Q: The target is Spore-associated protein A, from Streptomycetaceae.

Target sequence: MPKLRRLAIPALAAAALVIGTAGSSYASTYTGASSNSCGAAYFYDVGDTFKIIDVCTDGKGVRLQYTNPTTGSPSTSNTKISVDYTGGYTGWDLNNAYVYDTDMNENACFYFRVGHVDDGAYVSGSYGSWHLACAAN

Starting binder: QIKLTQEEENKLNKEYFKKFKKAKKEGNDKEFEKVLEEFREKLGNENKAEMYELVLEIISEILKNQ

The predicted pose of the binder on its target:
């Protein structure tokens, strides 16, 4: 039996990773989550759209932070833009997510991360990992 | 099927996050996929690929912060 059986058995996990890494040939998506995993954002590279979800009932909002998109060299030190969603629990269905449309240059890239706000103030330590994303052709 | 309340969904989230963490720590990718499909079905979420990516990212952050 080929060694690829290990990868084939977790095909959904490998397929999801391939979708995330090979998304330039599909309408690719990028995903980030807050450090406590109560907030997440999903970026659609066709249409330059963020979708933001909140999957906890803790009364805190979700902050999307992304660097100003560039066709040059993106960096986490670049100027940052923040988008706050404070409408409460959304659930997991991206059709019910908070939609934030952008308009980016073709092939512009940026870093984004997800954190939380509470009563209009950033929640210390709430940012998850930075994720690189690019707008599609 | 009867739609879950927000409280019921939150309890389901907590239950399934435990299962996802366990499966990932054990390297049991088959169990992870089984649990993810069960979770998706109980939530009534029809977007399999998007749901899968969200859960993978969320679990990755949970495990990173342990």
């Amino acid at each position: 039996m080929p060694k690829l059986r290990r990868l084939a058995i977790p095909a959904l996990a490998a397929a999801a990773l391939v979708i995330g890494t090979a998304g330039s040939s599909y309408a690719s998506t990028y995903t980030g989550a807050s450090s406590n995993s109560c907030g997440a954002a999903y970026f659609y590279d066709v249409g330059d759209t963020f979708k933001i979800i909140d999957v906890c009932t803790d009364g805190k909002g979700v902050r999307l932070q992304y660097t100003n998109p560039t066709t040059g060299s993106p960096s986490t030190s670049n100027t940052k833009i923040s988008v706050d969603y404070t409408g409460g629990y959304t659930g997991w269905d991206l059709n019910n997510a908070y939609v934030y449309d952008t308009d980016m240059n073709e092939n512009a890239c940026f870093y984004f991360r997800v954190g939380h706000v509470d009563d209009g103030a950033y929640v210390s330590g709430s940012y998850g990992s930075w994720h690189l994303a690019c707008a599609a052709n | 099927q009867i739609k879950l309340t927000q409280e019921e969904e939150n309890k389901l989230n907590k239950e399934y996050f435990k299962k996802f963490k366990k499966a990932k720590k054990e390297g049991n990718d088959k169990e992870f996929e089984k649990v993810l499909e069960e979770f998706r079905e109980k939530l009534g979420n029809e977007n399999k690929a998007e749901m899968y990516e969200l859960v993978l990212e969320i679990i990755s952050e949970i495990l990173k912060n342990q």

A: Every structure and outcome here is a computed prediction, with no lab measurement behind it.

Q: Assume E61S and I62Q are introduced into the binder. Is binding predicted to drop?

A: Yes, it is predicted to drop sharply. On the binder's third helix, Glu61 lies against target Ala33 and Gly128 and hydrogen-bonds to Ser129, while Ile62 meets target Ser37. The variant cannot be placed reliably. Serine may be too short to replace glutamate, but either change could be responsible.

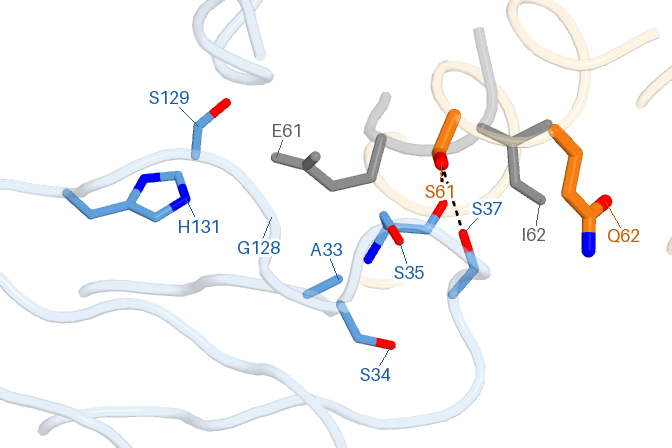
E61S and I62Q near target Ala33, Ser37 and Ser129, with old side chains gray, new ones orange and target residues blue. In every panel, a dashed line is a polar contact in that particular model; some don't hold up in repeat predictions, and the text doesn't count them.

Q: So if I introduce F39I, does binding go down?

A: Yes, predicted binding falls steeply. Phe39, on the binder's second helix, rests against target Trp92. No dependable pose emerges with isoleucine, which suggests that a smaller, branched side chain cannot stand in for the aromatic ring.

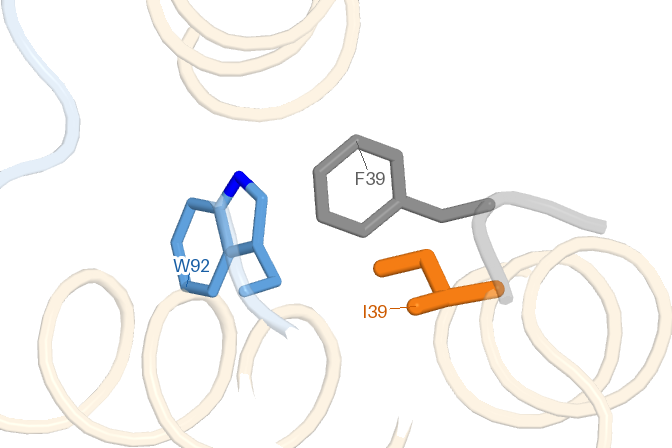
F39I overlaid on the earlier pose, beside target Trp92.

Q: Hypothetically, would Y52V make binding worse or better?

A: Neither, by prediction, so the start remains the running best. Binder Tyr52, on the third helix, touches target Ala13. Valine meets target Ala33 and Trp92 instead, in a different pose that brings no apparent advantage.

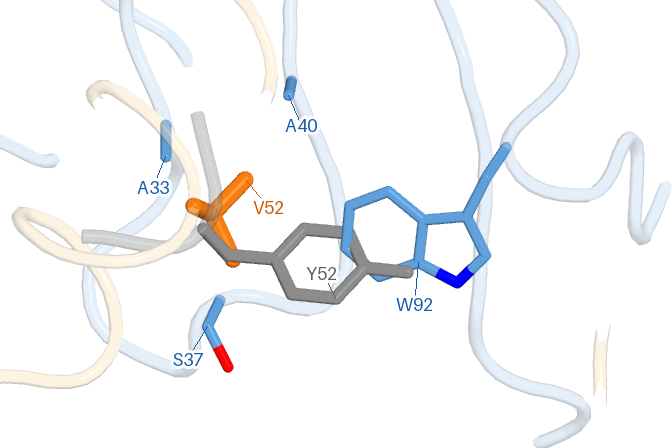
Y52V near target Ala33 and Trp92, with the old binder overlaid on the new pose.

Q: With E46P and N65K, would you call the result a stronger or weaker binder?

A: Much stronger, as modelled, and it becomes the running best. Binder Glu46, in a loop, has no steady contact, whereas proline sits against target Trp92 and Asp93. On the third helix, Lys65 keeps asparagine's hydrogen bond to the backbone of target Ser35 and adds packing there. The pose shifts, and binder Asn45 loses its bond to the Trp92 backbone. Proline may also stiffen the loop, though neither change can be credited alone.

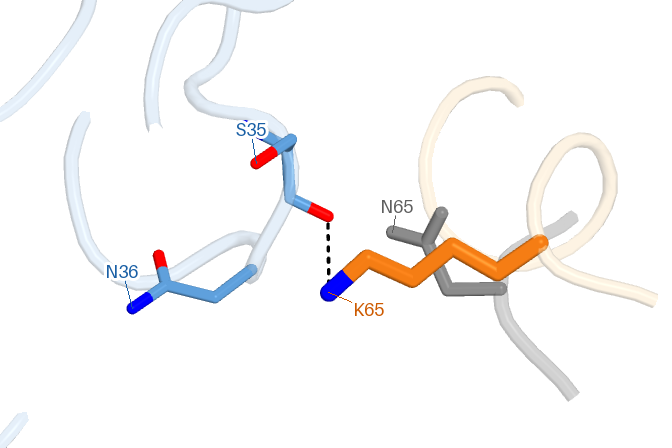
N65K beside target Ser35 and Asn36.

Q: Does I62A weaken binding?

A: No, it strengthens predicted binding and joins the running best. Isoleucine presses on target Ser37, which alanine only grazes. Binder Ile58 loses its backbone hydrogen bond to that serine but gains contact with target Ala40, and binder Glu61 adds packing against target Ser129. Less bulk may let the third helix settle more comfortably.

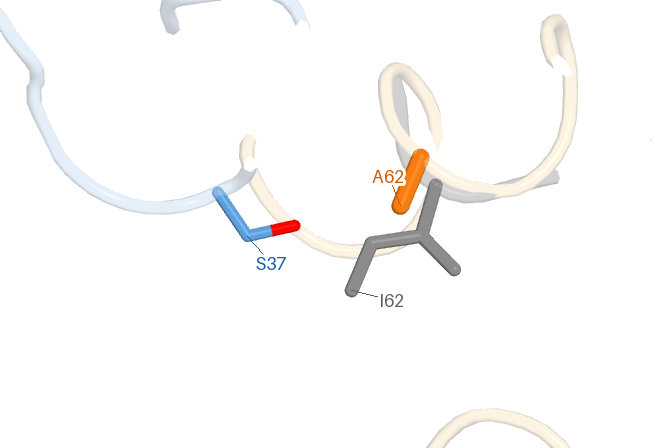
I62A beside target Ser37.

Q: Where does L54A stand relative to the running best?

A: Far behind in predicted binding. Binder Leu54, on the third helix, nestles among target Tyr42, Ile53, Trp92 and Leu94. The variant has no trustworthy pose, probably because alanine's methyl group leaves this hydrophobic patch unfilled.

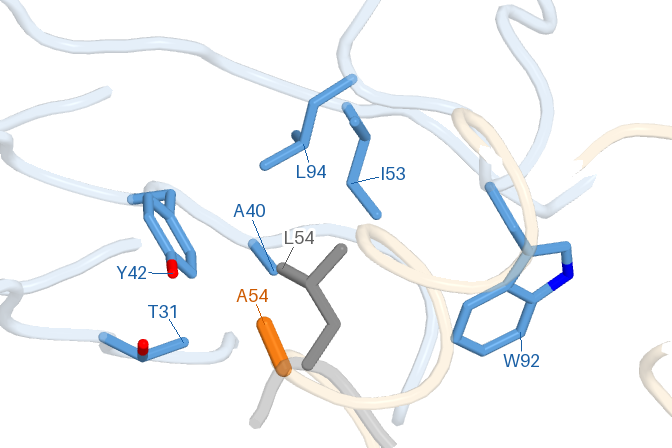
L54A overlaid on the earlier pose, among target Tyr42, Ile53, Trp92 and Leu94.

Q: Assume E50N and E61Y are introduced. Is binding predicted to drop?

A: Yes, a large drop is predicted. Binder Glu50, early in the third helix, touches target Tyr42 and Leu94 and hydrogen-bonds to Tyr44, while Glu61 bonds to both backbone and side chain of target Ser129. A shorter amide and a bulky ring could disrupt both anchors, but the variant's placement is too uncertain to tell.

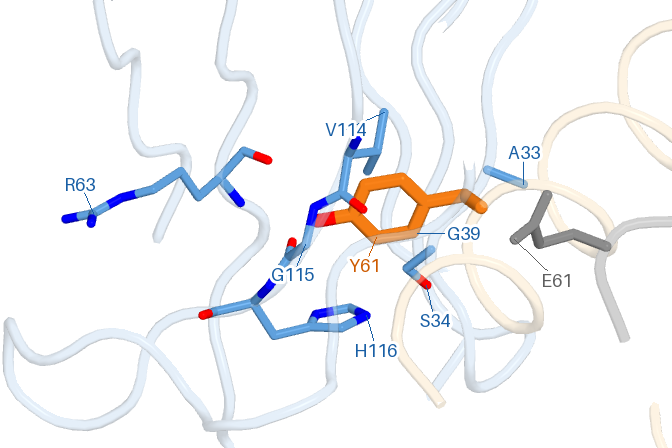
E61Y overlaid on the earlier pose, near target Ala33, Ser34 and His116.

Q: So if I introduce I58L and E61S, does binding go down?

A: Yes, computed binding goes far down. Binder Ile58, on the third helix, contacts target Ala33, Ser37, Ala40 and Trp92. In a shifted pose, leucine loses Ala40 but makes a backbone hydrogen bond to Ser37. Binder Ser61 trades all of glutamate's contacts for a bond to the backbone of target Ser34. Both variants containing E61S fare badly, although neither isolates it.

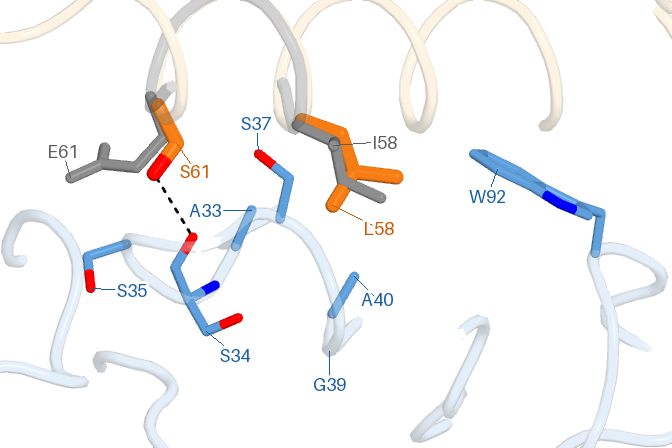
I58L and E61S near target Ala33, Ser34, Ser37 and Trp92.

Q: Would F17L with E61Y make binding worse or better?

A: Much worse, by prediction. Phe17, on the binder's first helix, leans on target Ser37 and Trp92, which leucine hardly reaches. Binder Tyr61 meets target Ser35 and Gly128 but lacks the bonds to Ser129. Binder Asn10 also lets go of target Thr57, and Lys65 loses its packing. These losses seem to outweigh a regained backbone bond from binder Ile58 to target Ser37.

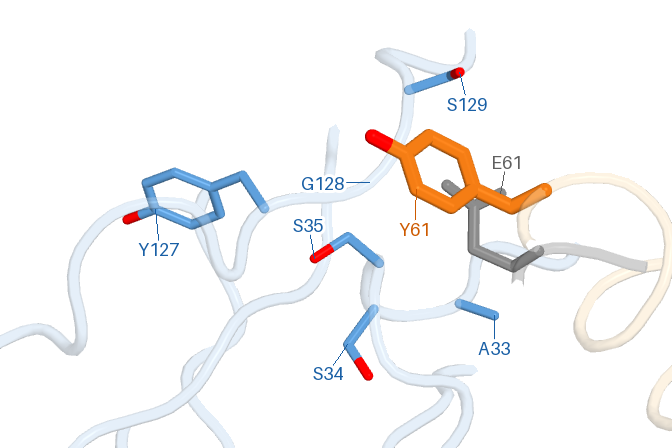
E61Y near target Ser35, Gly128 and Ser129.

Q: With P46Y and L54T, would you call the binder stronger or weaker?

A: Far weaker, as modelled, with no convincing pose. The binder gives up Pro46, which touches target Asp93, and puts small, polar threonine at Leu54's hydrophobic patch. That echoes L54A, though the loop change may contribute.

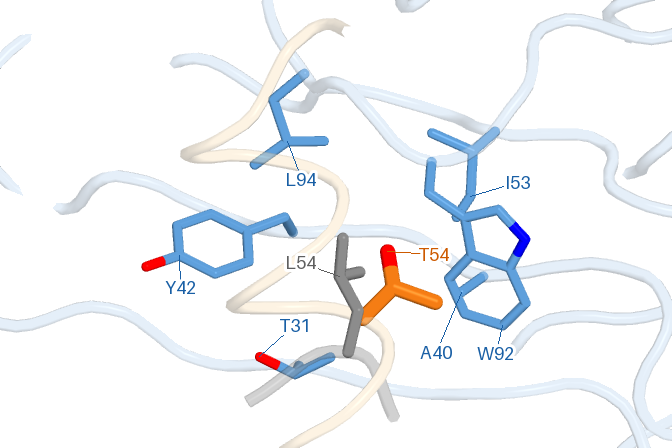
L54T overlaid on the earlier pose, among target Tyr42, Ile53, Trp92 and Leu94.

Q: Do N13Y and E53A weaken binding?

A: No, they strengthen predicted binding, and both enter the running best. On the first helix, binder Asn13 hydrogen-bonds to target Tyr89, Trp92 and the Val55 backbone. Tyrosine instead lies against Val55 and Trp92 and bonds to the Ser37 backbone. On the third helix, Glu53 touches target Tyr42, whereas alanine touches Thr29.

Target Trp92 gains binder Pro46 as a neighbor while losing Phe17 and Leu54, and binder Asn10 picks up target Cys56. The tyrosine ring plausibly suits this nonpolar surface, but its effect cannot be separated from alanine's.

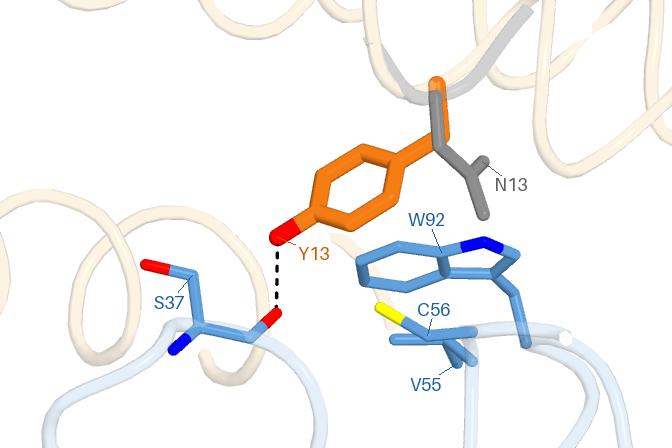
N13Y near target Ser37, Val55 and Trp92, with the old binder overlaid on the new pose.

Q: Where does Y52I stand relative to the running best?

A: Behind it in predicted binding. Binder Tyr52 now has no consistent target contact, and isoleucine merely brushes target Val18. The pose shifts, separating binder Asn10 from target Cys56 and binder Pro46 from target Trp92. The cost may be indirect, since local contacts do not explain it.

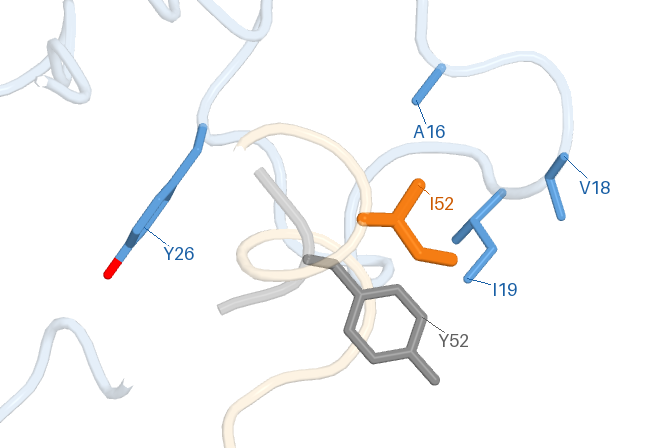
Y52I near target Ala16, Val18, Ile19 and Tyr26.

Q: Assume E9D and I58K are introduced. Is binding predicted to drop?

A: Yes, it is predicted to drop heavily, and no reliable complex emerges. Binder Glu9, on the first helix, touches and hydrogen-bonds to target Tyr89, which the shorter aspartate may miss. Lysine would bring a charge into the largely nonpolar site of binder Ile58. Either could do the damage.

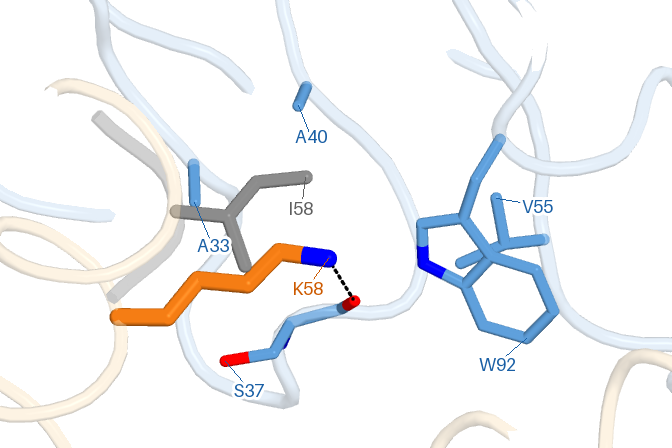
I58K among target Ala33, Ser37, Ala40 and Trp92.

Q: So if I introduce Y13L and D29E, does binding go down?

A: Yes, predicted binding falls a long way, leaving the pose uncertain. Leucine lacks both the ring that binder Tyr13 sets against target Val55 and Trp92 and a hydroxyl for hydrogen bonding. Binder Asp29, on the second helix, has no lasting target contact, so Y13L is the likelier cause, though it is not isolated.

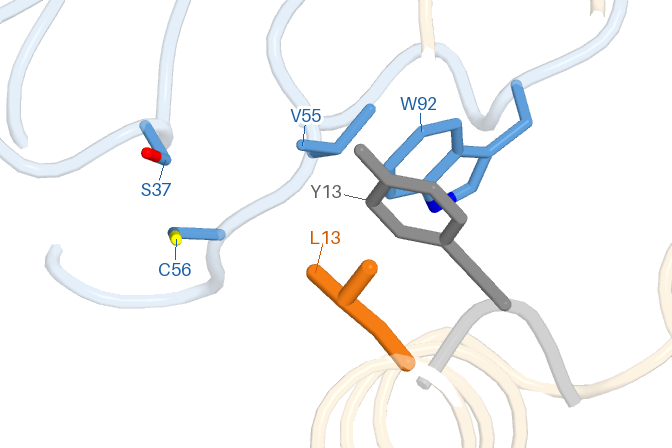
Y13L near target Ser37, Val55, Cys56 and Trp92.

Q: Would Y13R with I58V make binding worse or better?

A: Neither, by prediction, so the running best stands. Binder Arg13 stretches along target Val55, Cys56 and Trp92 and bonds to the Val55 backbone, while Val58 keeps isoleucine's contacts except target Ala40. The pose shifts, bringing binder Phe17 and Leu54 back to Trp92 as Pro46 leaves it. Arginine may share tyrosine's useful mix of broad surface and polar tip.

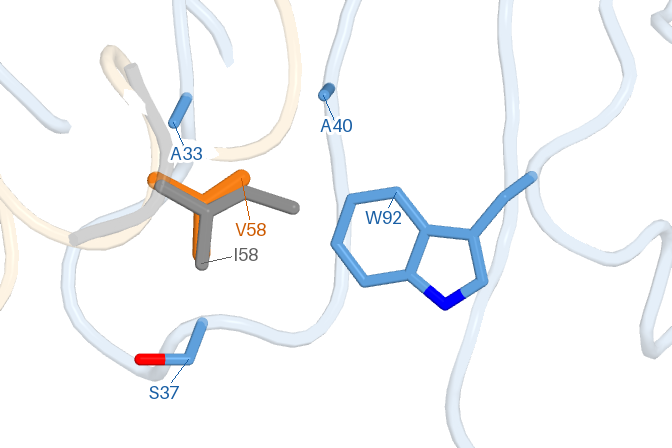
I58V among target Ala33, Ser37, Ala40 and Trp92.

Q: With L56P, would you call the binder stronger or weaker?

A: Much weaker, as computed, with no credible pose. Binder Leu56 makes no steady target contact, but it sits in the middle of the third helix. Proline cannot donate a backbone hydrogen bond and probably distorts this helix, which carries much of the interface.

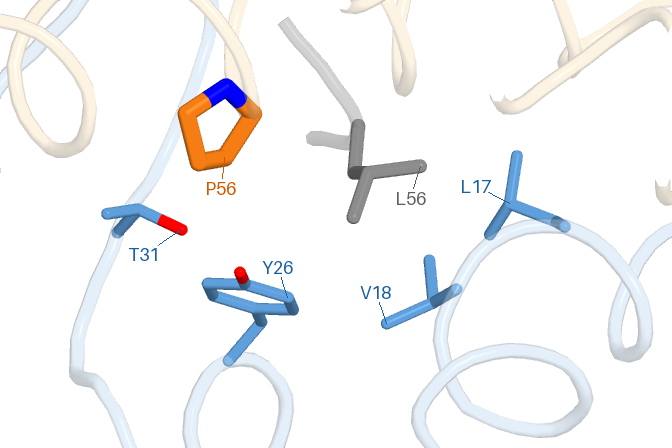
L56P overlaid on the earlier pose, near target Leu17, Val18, Tyr26 and Thr31.

Q: Do F17S and F39I weaken binding?

A: Yes, predicted binding weakens greatly, and the binder finds no clear placement. It loses the rings of Phe17, against target Ser37, and Phe39, against target Trp92. F39I alone is very damaging in the starting design, so serine's share is unclear.

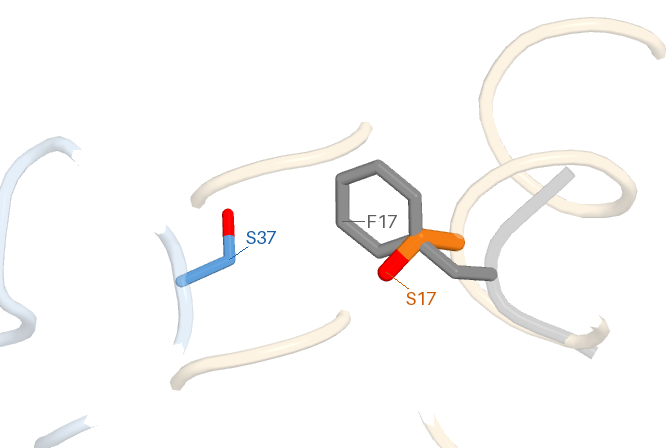
F17S overlaid on the earlier pose, beside target Ser37.

Q: Where does E50F with A62H stand relative to the running best?

A: Far behind in predicted binding, with its pose unresolved. Phenylalanine cannot make binder Glu50's hydrogen bond to target Tyr44, and histidine restores bulk beside target Ser37, where alanine outperforms isoleucine. Both are plausible causes.

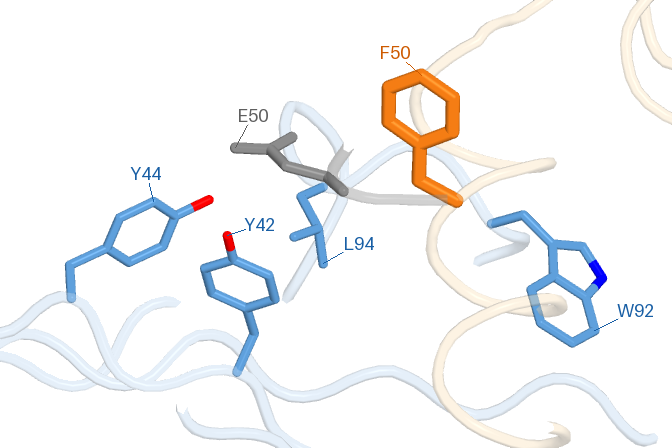
E50F overlaid on the earlier pose, near target Tyr42, Tyr44 and Leu94.

Q: Assume Q6K and E57I are introduced. Is binding predicted to drop?

A: No, it is predicted to stay about level, and neither change is kept. On the first helix, binder Lys6 retains glutamine's contact with target Tyr89 and adds Thr57 as the pose shifts. On the third, Ile57 covers target Thr31, Gly32 and Ala33 as glutamate does, and touches His131 instead of hydrogen-bonding to it. Added packing may offset the lost bond.

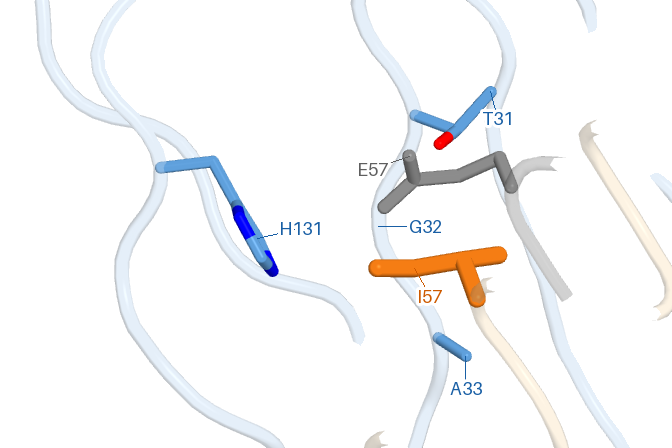
E57I near target Thr31, Gly32, Ala33 and His131.

Q: Which design is best overall?

A: The one carrying N13Y, E46P, E53A, I62A and N65K. It is predicted to bind far better than the start, with a confidently modelled interface.

Its sequence: QIKLTQEEENKLYKEYFKKFKKAKKEGNDKEFEKVLEEFREKLGNPNKAEMYALVLEIISEALKKQ

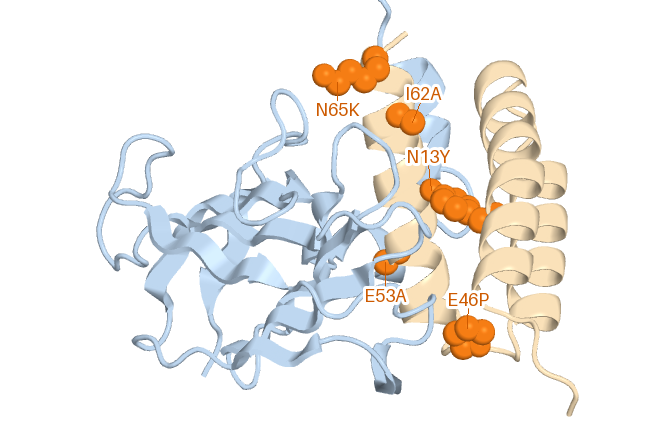
The final complex, with the target pale blue, the binder pale orange and side chains that differ from the start as orange spheres.

Q: What does this target want from a binder?

A: The predictions favor hydrophobic cover for target Trp92 and the neighboring Tyr42, Ile53 and Leu94. Single changes make the clearest case for the binder's aromatic Phe39 and full-sized Leu54, along with a small residue at 62. Binder Leu43, Met51 and Val55 also surround Trp92, but are never varied.

Paired changes suggest, less firmly, a large side chain that both packs and hydrogen-bonds at binder position 13, phenylalanine at 17, proline at 46, a branched nonpolar residue at 58 and lysine at 65. They also favor keeping Glu50 and Glu61 as polar anchors to target Tyr44 and Ser129. Binder positions 6 and 57 appear more forgiving.

The predictions disfavor shrinking the hydrophobic anchors, replacing those two glutamates, putting charge at 58 or bulk at 62, and placing proline within the third helix.